The target was the HTH-type transcriptional regulator SarZ from Succinivibrionaceae.

Target sequence: MEYKENHDYSCNKDITKIKQFNIRIFNQLLNEIGCTDFTCEQSFILQALWRKNELTCIEIANETGLAPNTVTVLLNNLSKNGMIERKANPKDRRQVIVRITEKGLNAKKDFDKVLSRIINIGFKDFTETEYEQFQKSLEKLCLSYENYFNSSLKEKIC

Starting minibinder sequence: DEDEGLSESSRRARRLARRYARRLRRRRRGGGSSSSEEEEERFIFKIAHYYRRFYYDDDEDLERILEEILQ

Co-folded model of the target and the binder:
Amino acid sequence: MEYKENHDYSCNKDITKIKQFNIRIFNQLLNEIGCTDFTCEQSFILQALWRKNELTCIEIANETGLAPNTVTVLLNNLSKNGMIERKANPKDRRQVIVRITEKGLNAKKDFDKVLSRIINIGFKDFTETEYEQFQKSLEKLCLSYENYFNSSLKEKIC
Amino acid sequence: DEDEGLSESSRRARRLARRYARRLRRRRRGGGSSSSEEEEERFIFKIAHYYRRFYYDDDEDLERILEEILQ
């Protein structure tokens, strides 16, 4: 059966495959260097914390796009491996403050090595201009979905 | 802006990548062909572009990351 060259302007198939293969390849590369401290999905949380050493769970969920329950599961695993610490926010006891540990900070070098290999695998045949434009377009698409989703939440969920 | 339509931030990343790639080739002694050099510069550009957008503004920090990644 032949694919019809028609209007899949949403890119849903490709976005899904990119996510799935990115996770699988990233985890394979982590295993190759002997890193067992975190997984690809846990690294989305670590990336936020490498930029800002202390964040609330809400801030992490917003930055990563992950559902709050998913963030909680990933934080539990990271805490178990000594990568992060959690404490209640004294001003809002429903908010958990997440702080990266020294071990978590030191893991960034393993992430950086794997990320550089991921970038090469995915973008080797891109020119500099293609790479920049792709990144800008992808960010624009992400913002469009985030803005729509956040506007829906503002109509009140309670 | 005669620089291939790249943004100013990306042009800065490219200048850093070219400078770093030249330094790296001097250390390695076995410099590659011109096409191999271009591939290396584009790879370093992509790394520098990513880290400049998400982590670091300072060229010194970017060079430190490149050194760690490429050793």
């Amino acid at each position: 059966m032949e694919y019809k060259e028609n209007h899949d302007y949403s890119c849903n198939k490709d976005i899904t495959k990119i996510k799935q293969f990115n996770i699988r390849i990233f985890n394979q590369l982590l295993n190759e260097i002997g890193c067992t401290d975190f997984t690809c999905e846990q690294s989305f949380i670590l990336q936020a914390l490498w930029r800002k050493n202390e964040l609330t769970c809400i801030e992490i969920a917003n930055e990563t796009g992950l559902a709050p329950n998913t963030v909680t599961v990933l934080l539990n695993n990271l805490s178990k491996n000594g990568m992060i610490e959690r404490k209640a926010n004294p001003k809002d006891r429903r908010q958990v403050i997440v702080r990266i540990t020294e071990k978590g900070l030191n893991a960034k070098k393993d992430f950086d090595k794997v990320l550089s290999r991921i970038i090469n695998i995915g973008f080797k045949d891109f020119t500099e201009t293609e790479y920049e434009q792709f990144q800008k377009s992808l960010e624009k698409l992400c913002l469009s979905y985030e803005n729509y989703f956040n506007s829906s939440l503002k109509e009140k969920i309670c | 802006d005669e620089d291939e339509g790249l943004s100013e931030s990306s042009r800065r990343a490219r200048r850093l990548a070219r400078r770093y790639a030249r330094r790296l080739r001097r250390r390695r002694r076995g410099g590659g062909s011109s096409s191999s050099e271009e591939e290396e510069e584009r790879f370093i550009f992509k790394i520098a572009h990513y880290y400049r957008r998400f982590y670091y503004d300072d060229d010194e920090d970017l060079e430190r990351i490149l050194e760690e990644i490429l050793q």

All structures and binding effects described here were predicted by computation; none were measured.

## Trial 1

Changing the binder's K to Y at position 46 and F to Y at position 54 gave a predicted interface worse than that of the template (the best design so far, here the starting one). K46, in the second helix, had hydrogen-bonded to the backbone of target F123 and F126 and lay against target Y131. Y46 kept those bonds and reached target I119, but lost its backbone bond to Y131. Y54 gained a backbone bond to target R51. These contacts did not clearly explain the decline.

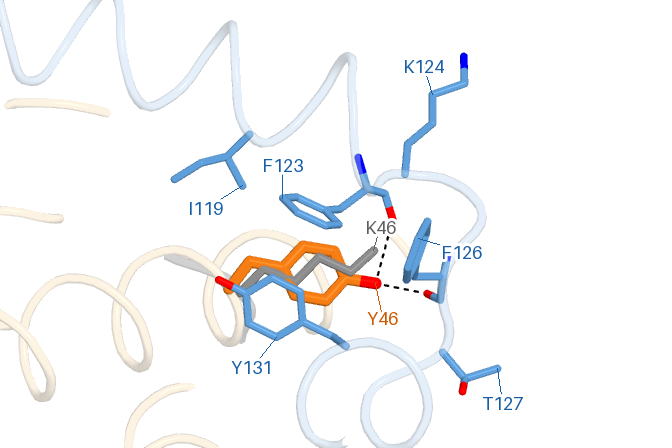
K to Y at position 46 near target I119, F123, F126 and Y131, with the old side chain gray, the new one orange and target residues blue. Dashes in these pictures mark polar contacts in a single prediction; only those that persist from model to model count as bonds in the text.

## Trial 2

With F to L at both positions 43 and 45, modelled association with the target deteriorated sharply. In the second helix, F43 had rested on target S116 and N120, and F45 on target E128. The variant could not be placed reliably, so its contacts were unknown. One or both smaller side chains may have covered too little surface.

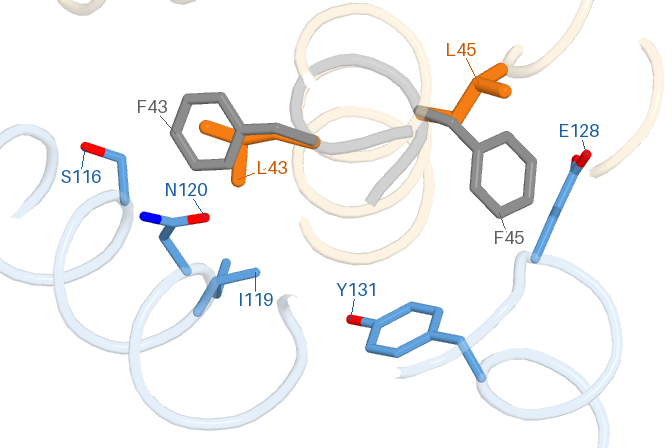
F to L at positions 43 and 45, with target S116, N120 and E128.

## Trial 3

In the model, R to E at position 14 and K to D at position 46 left the binder much worse at binding. R14, in the first helix, had formed a salt bridge with target E128, and K46 had bonded to the target backbone. No dependable pose emerged. E14 would be expected to repel E128, while the short, acidic D46 could not donate lysine's hydrogen bonds.

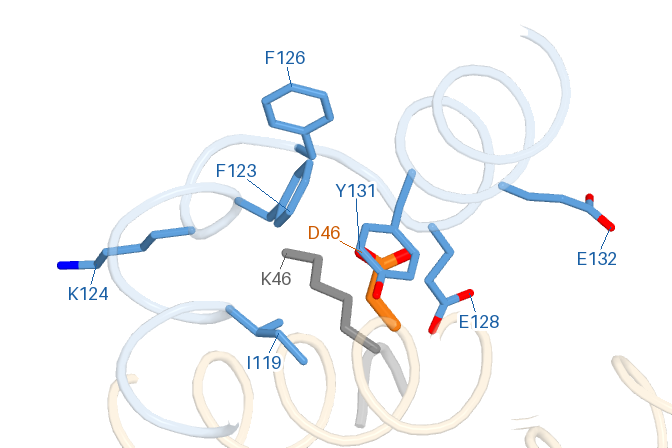
K to D at position 46, laid onto the template's pose, with target F123, F126, E128 and Y131.

## Trial 4

F to A at position 43 and I to P at position 47 produced a far looser predicted binder, whose placement was uncertain. Both residues had touched target S116, with F43 extending to target N120 and I47 to target I119. Alanine removed most of the side chain, and proline, which lacks a backbone hydrogen-bond donor, may have distorted the second helix.

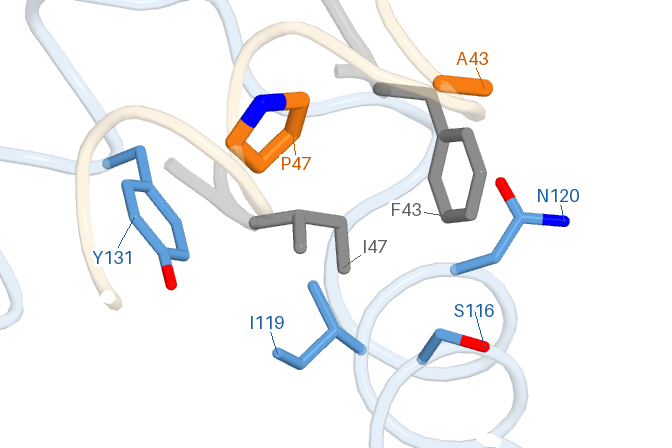
I to P at position 47 and F to A at position 43, laid onto the template's pose, with target S116, I119 and N120.

## Trial 5

The sequence containing F to Y at position 45 and I to M at position 47 was predicted to bind more loosely. One change added a hydroxyl to the ring beside target E128; the other put a flexible chain where a branched one had met target S116 and I119. Both were chemically modest, and without a reliable pose the cause remained open.

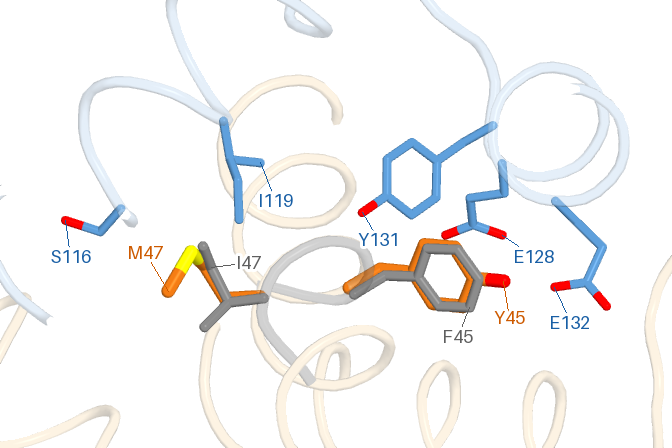
I to M at position 47 and F to Y at position 45, with target S116, I119 and E128.

## Trial 6

For R to A at position 42 and K to T at position 46, the predicted interface was far worse than the template's. R42 had only grazed the target around K124 to E128, whereas K46 had been bonded to that loop. The variant's position was unresolved. Threonine was probably too short to replace lysine, although losing R42's charge near E128 could also have mattered.

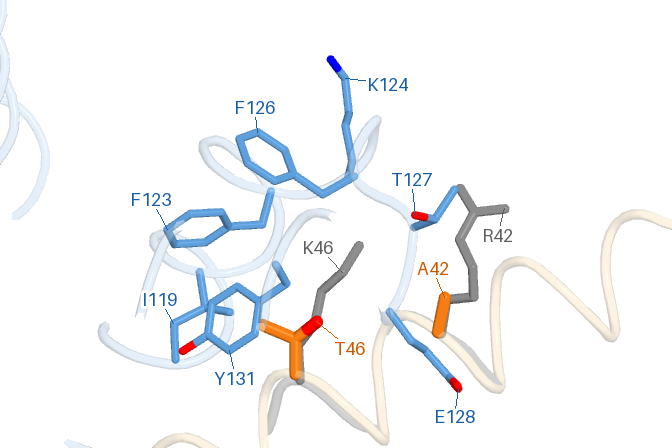
K to T at position 46 and R to A at position 42, with target F123, K124, F126, E128 and Y131.

## Trial 7

With Y to Q at position 50 and I to Y at position 69, computed association fell steeply and no trustworthy pose was found. Y50 had covered the target's hydrophobic L115 and I119, a patch likely ill suited to polar glutamine. I69, in the third helix, had sat against target D112 and S116, where tyrosine may have fitted poorly.

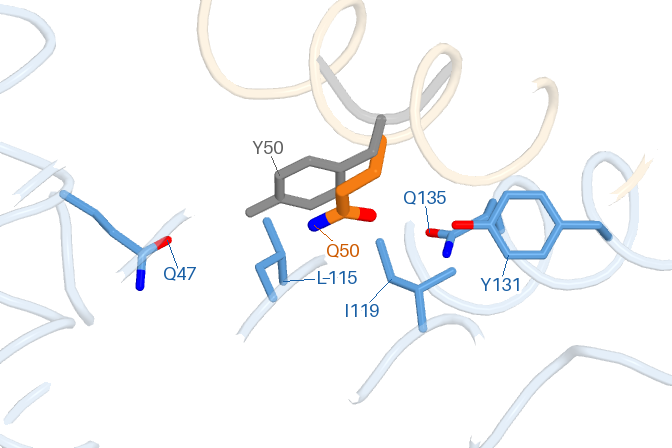
Y to Q at position 50, with target L115, I119 and Y131.

## Trial 8

In the model, F to Y at position 43 and I to Q at position 69 made the binder worse at binding. Both original side chains had laid nonpolar surface against target S116. Their more polar replacements may have been costlier to bury, but the pose was too uncertain to check this.

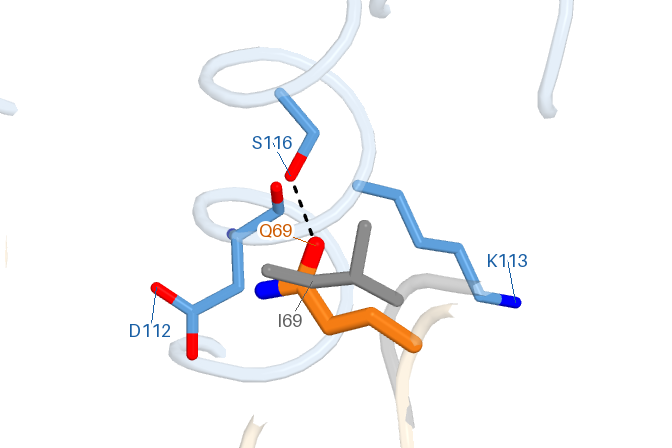
I to Q at position 69, with target D112, K113 and S116.

## Trial 9

F to N at position 45 and Y to F at position 50 yielded a much looser predicted binder, with no settled pose. Asparagine removed the ring that had lain on target E128, while phenylalanine kept a ring for target L115 and I119. Position 45 underwent the larger chemical change, but a role for Y50's hydroxyl could not be excluded.

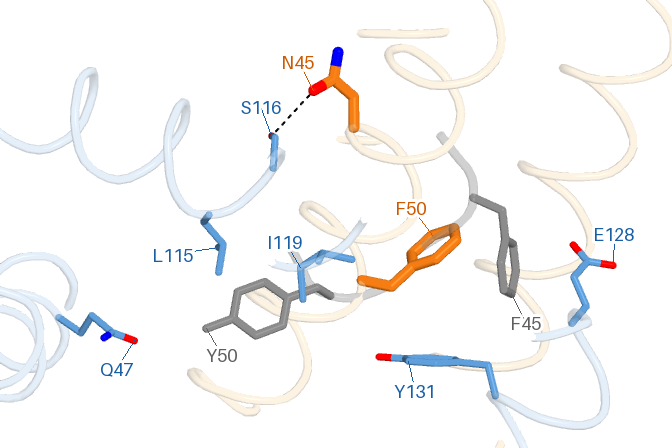
Y to F at position 50 and F to N at position 45, with target L115, I119 and E128.

## Trial 10

The sequence containing H to Y at position 49 and Y to H at position 56 was predicted to bind more tightly and became the template. Y49, in the second helix, kept histidine's contacts with target Y131 and Q135 and added target E132. Loop residue Y56 had only brushed target K108, and H56 made no lasting contact. Some packing by binder L6, R14 and Y55 was lost. The larger ring at 49 was the more plausible source of the gain, though it was not tested alone.

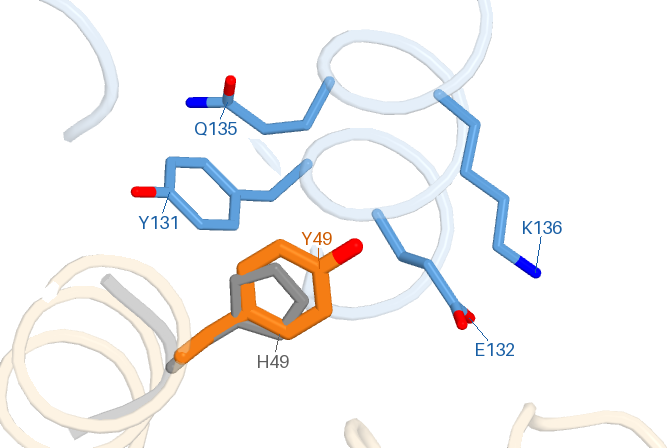
H to Y at position 49, with target Y131, E132, Q135 and K136.

## Trial 11

With S to A at position 10 and L to F at position 70, the predicted interface was better than the template's, and both changes were carried forward. S10 had hydrogen-bonded to target E132, which A10 touched only lightly. Neither residue at 70 held a target contact, and binder I47 lost contact with target I119. The contacts did not explain the gain; alanine may have stabilized the first helix.

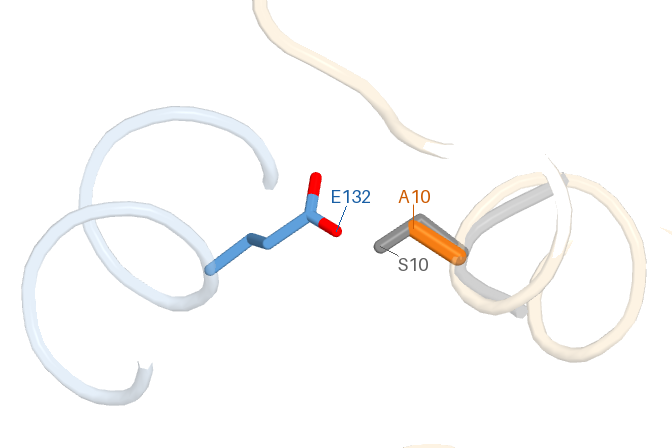
S to A at position 10, with target E132.

## Trial 12

With K to S at position 46 and Y to L at position 50, modelled association deteriorated greatly. S46 stayed in contact with target Y131 but lost the hydrogen bonds and packing with target F123 and F126. L50 still met target L115 and I119. This pointed to lost reach at position 46, although the smaller side chain at 50 may have contributed.

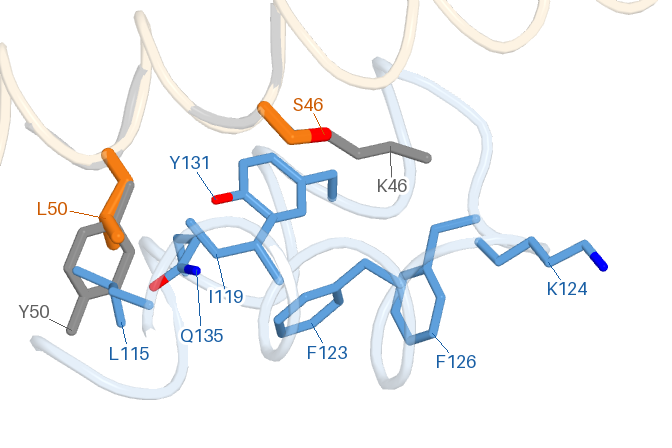
K to S at position 46 and Y to L at position 50, with target L115, I119, F123, F126 and Y131.

## Trial 13

In the model, G to A at position 5 and I to K at position 69 left the binder far worse at binding. Loop residue 5 lost only glancing contacts with target T129 and E132. K69 kept contact with target S116 but lost it with target D112, forming no salt bridge despite their opposite charges. Binder Y55 and E68 also lost packing, while I47 regained target I119. As with tyrosine and glutamine, the result suggested that position 69 preferred a compact, nonpolar side chain.

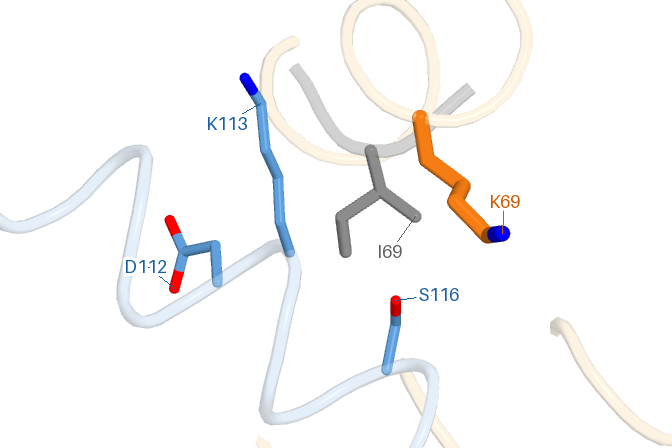
I to K at position 69, with target D112, K113 and S116.

## Trial 14

F to T at position 43 and F to H at position 45 gave a looser predicted binder. T43 gained a hydrogen bond to target N120 but no longer touched target S116, and H45 remained on target E128. The new bond apparently did not compensate for making both positions smaller and more polar.

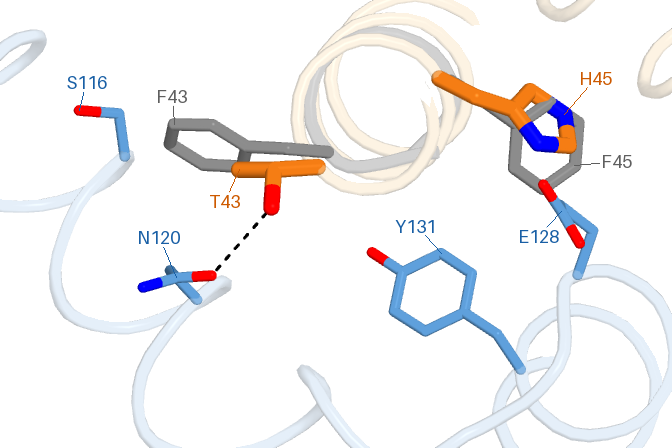
F to T at position 43 and F to H at position 45, with target S116, N120 and E128.

## Trial 15

The sequence containing F to V at position 45 and E to D at position 68 was predicted to bind far more loosely. V45 still touched target E128. In the third helix, D68 still touched target K109 but brought its negative charge close to target D112. Binder Y49, Y55 and I65 lost contacts with target Q135, L115 and D112, respectively. Charge repulsion, loss of the ring, or both may have unsettled the wider interface.

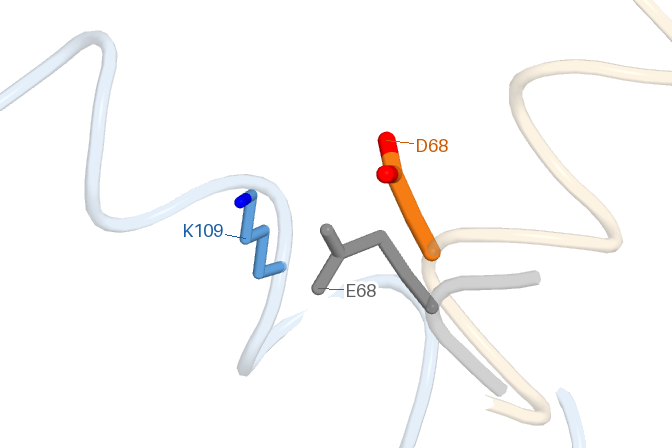
E to D at position 68, with target K109.

## Trial 16

For I to L at position 47 and I to M at position 65, the predicted interface was about equal to the template's, and neither change was kept. L47 touched target I119 as well as S116, M65 preserved the third helix's contact with target D112, and binder Y55 reached target F111. These hydrophobic swaps seemed tolerated together, but the added contacts brought no clear benefit.

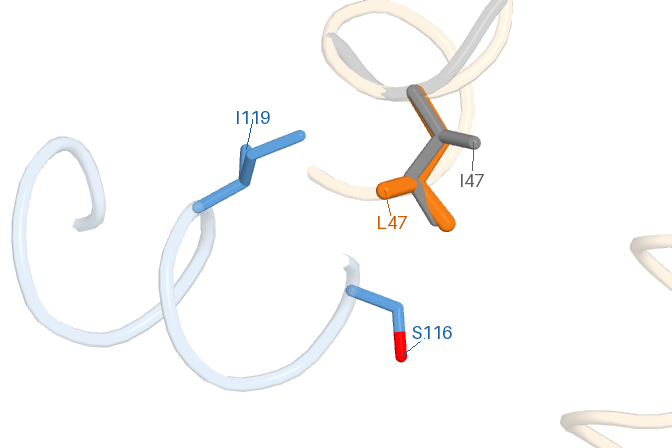
I to L at position 47, with target S116 and I119.

## Trial 17

With L to P at position 6 and F to L at position 43, predicted association improved, and both changes were kept. L6, at the start of the first helix, had rested on target E128 and E132; P6 met target K136 instead, and neighboring S7 lost its hydrogen bonds to E132. L43 retained target N120 but not S116. Binder R42 gained packing on target E128, and Y55 on target F111. Proline is often tolerated at a helix start and may have repositioned this segment favorably. Leucine at 43 had also appeared in trial 2, so that decline may have come from position 45, although the templates differed.

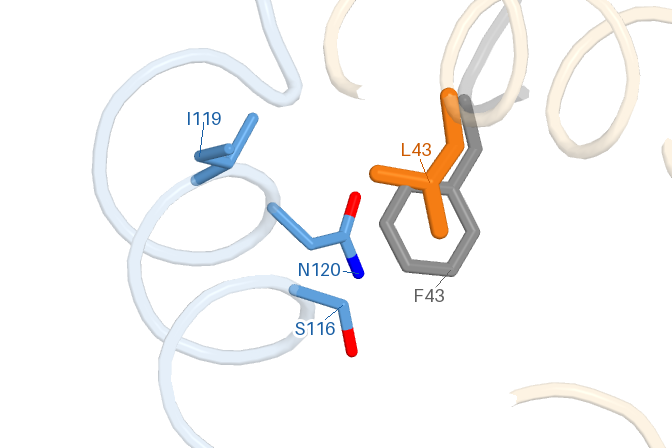
F to L at position 43, with target S116, I119 and N120.

## What the predictions favored

The best design came from trial 17 and was predicted to bind far better than the starting one, with a confidently modelled interface. It carried the changes from trials 10, 11 and 17.

Final sequence: DEDEGPSESARRARRLARRYARRLRRRRRGGGSSSSEEEEERLIFKIAYYYRRFYHDDDEDLERILEEIFQ

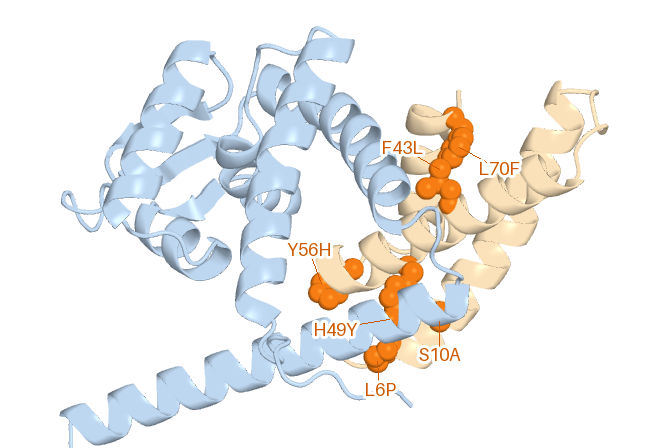
The whole final complex, with the target pale blue, the binder pale orange and side chains that differ from the start as orange spheres.

Because changes came in pairs, preferences at single positions remained inferences. The binder's second helix carried most of the interface. The predictions favored lysine at 46, long enough to bond to the backbone of target F123 and F126, and phenylalanine at 45, against target E128; every variant replacing either fared worse. They also favored tyrosine at 49, across target Y131, E132 and Q135, and at 50, over target L115 and I119. Nonpolar side chains suited 43 (leucine or phenylalanine) and 47 (isoleucine or leucine), beside target N120 and S116. In the third helix, isoleucine was favored at 69, against target D112 and S116.

Binder R14 and R53 formed salt bridges with target E128 and E139, while Y51 and Y55 hydrogen-bonded to target D112 and Q47; of these, only R14 was varied. The first helix accepted proline at 6 and alanine at 10 despite losing hydrogen bonds to target E132.

The predictions argued against short or acidic residues at 46, proline within the second helix, polar or charged residues at 69, and added negative charge near target E128 or D112.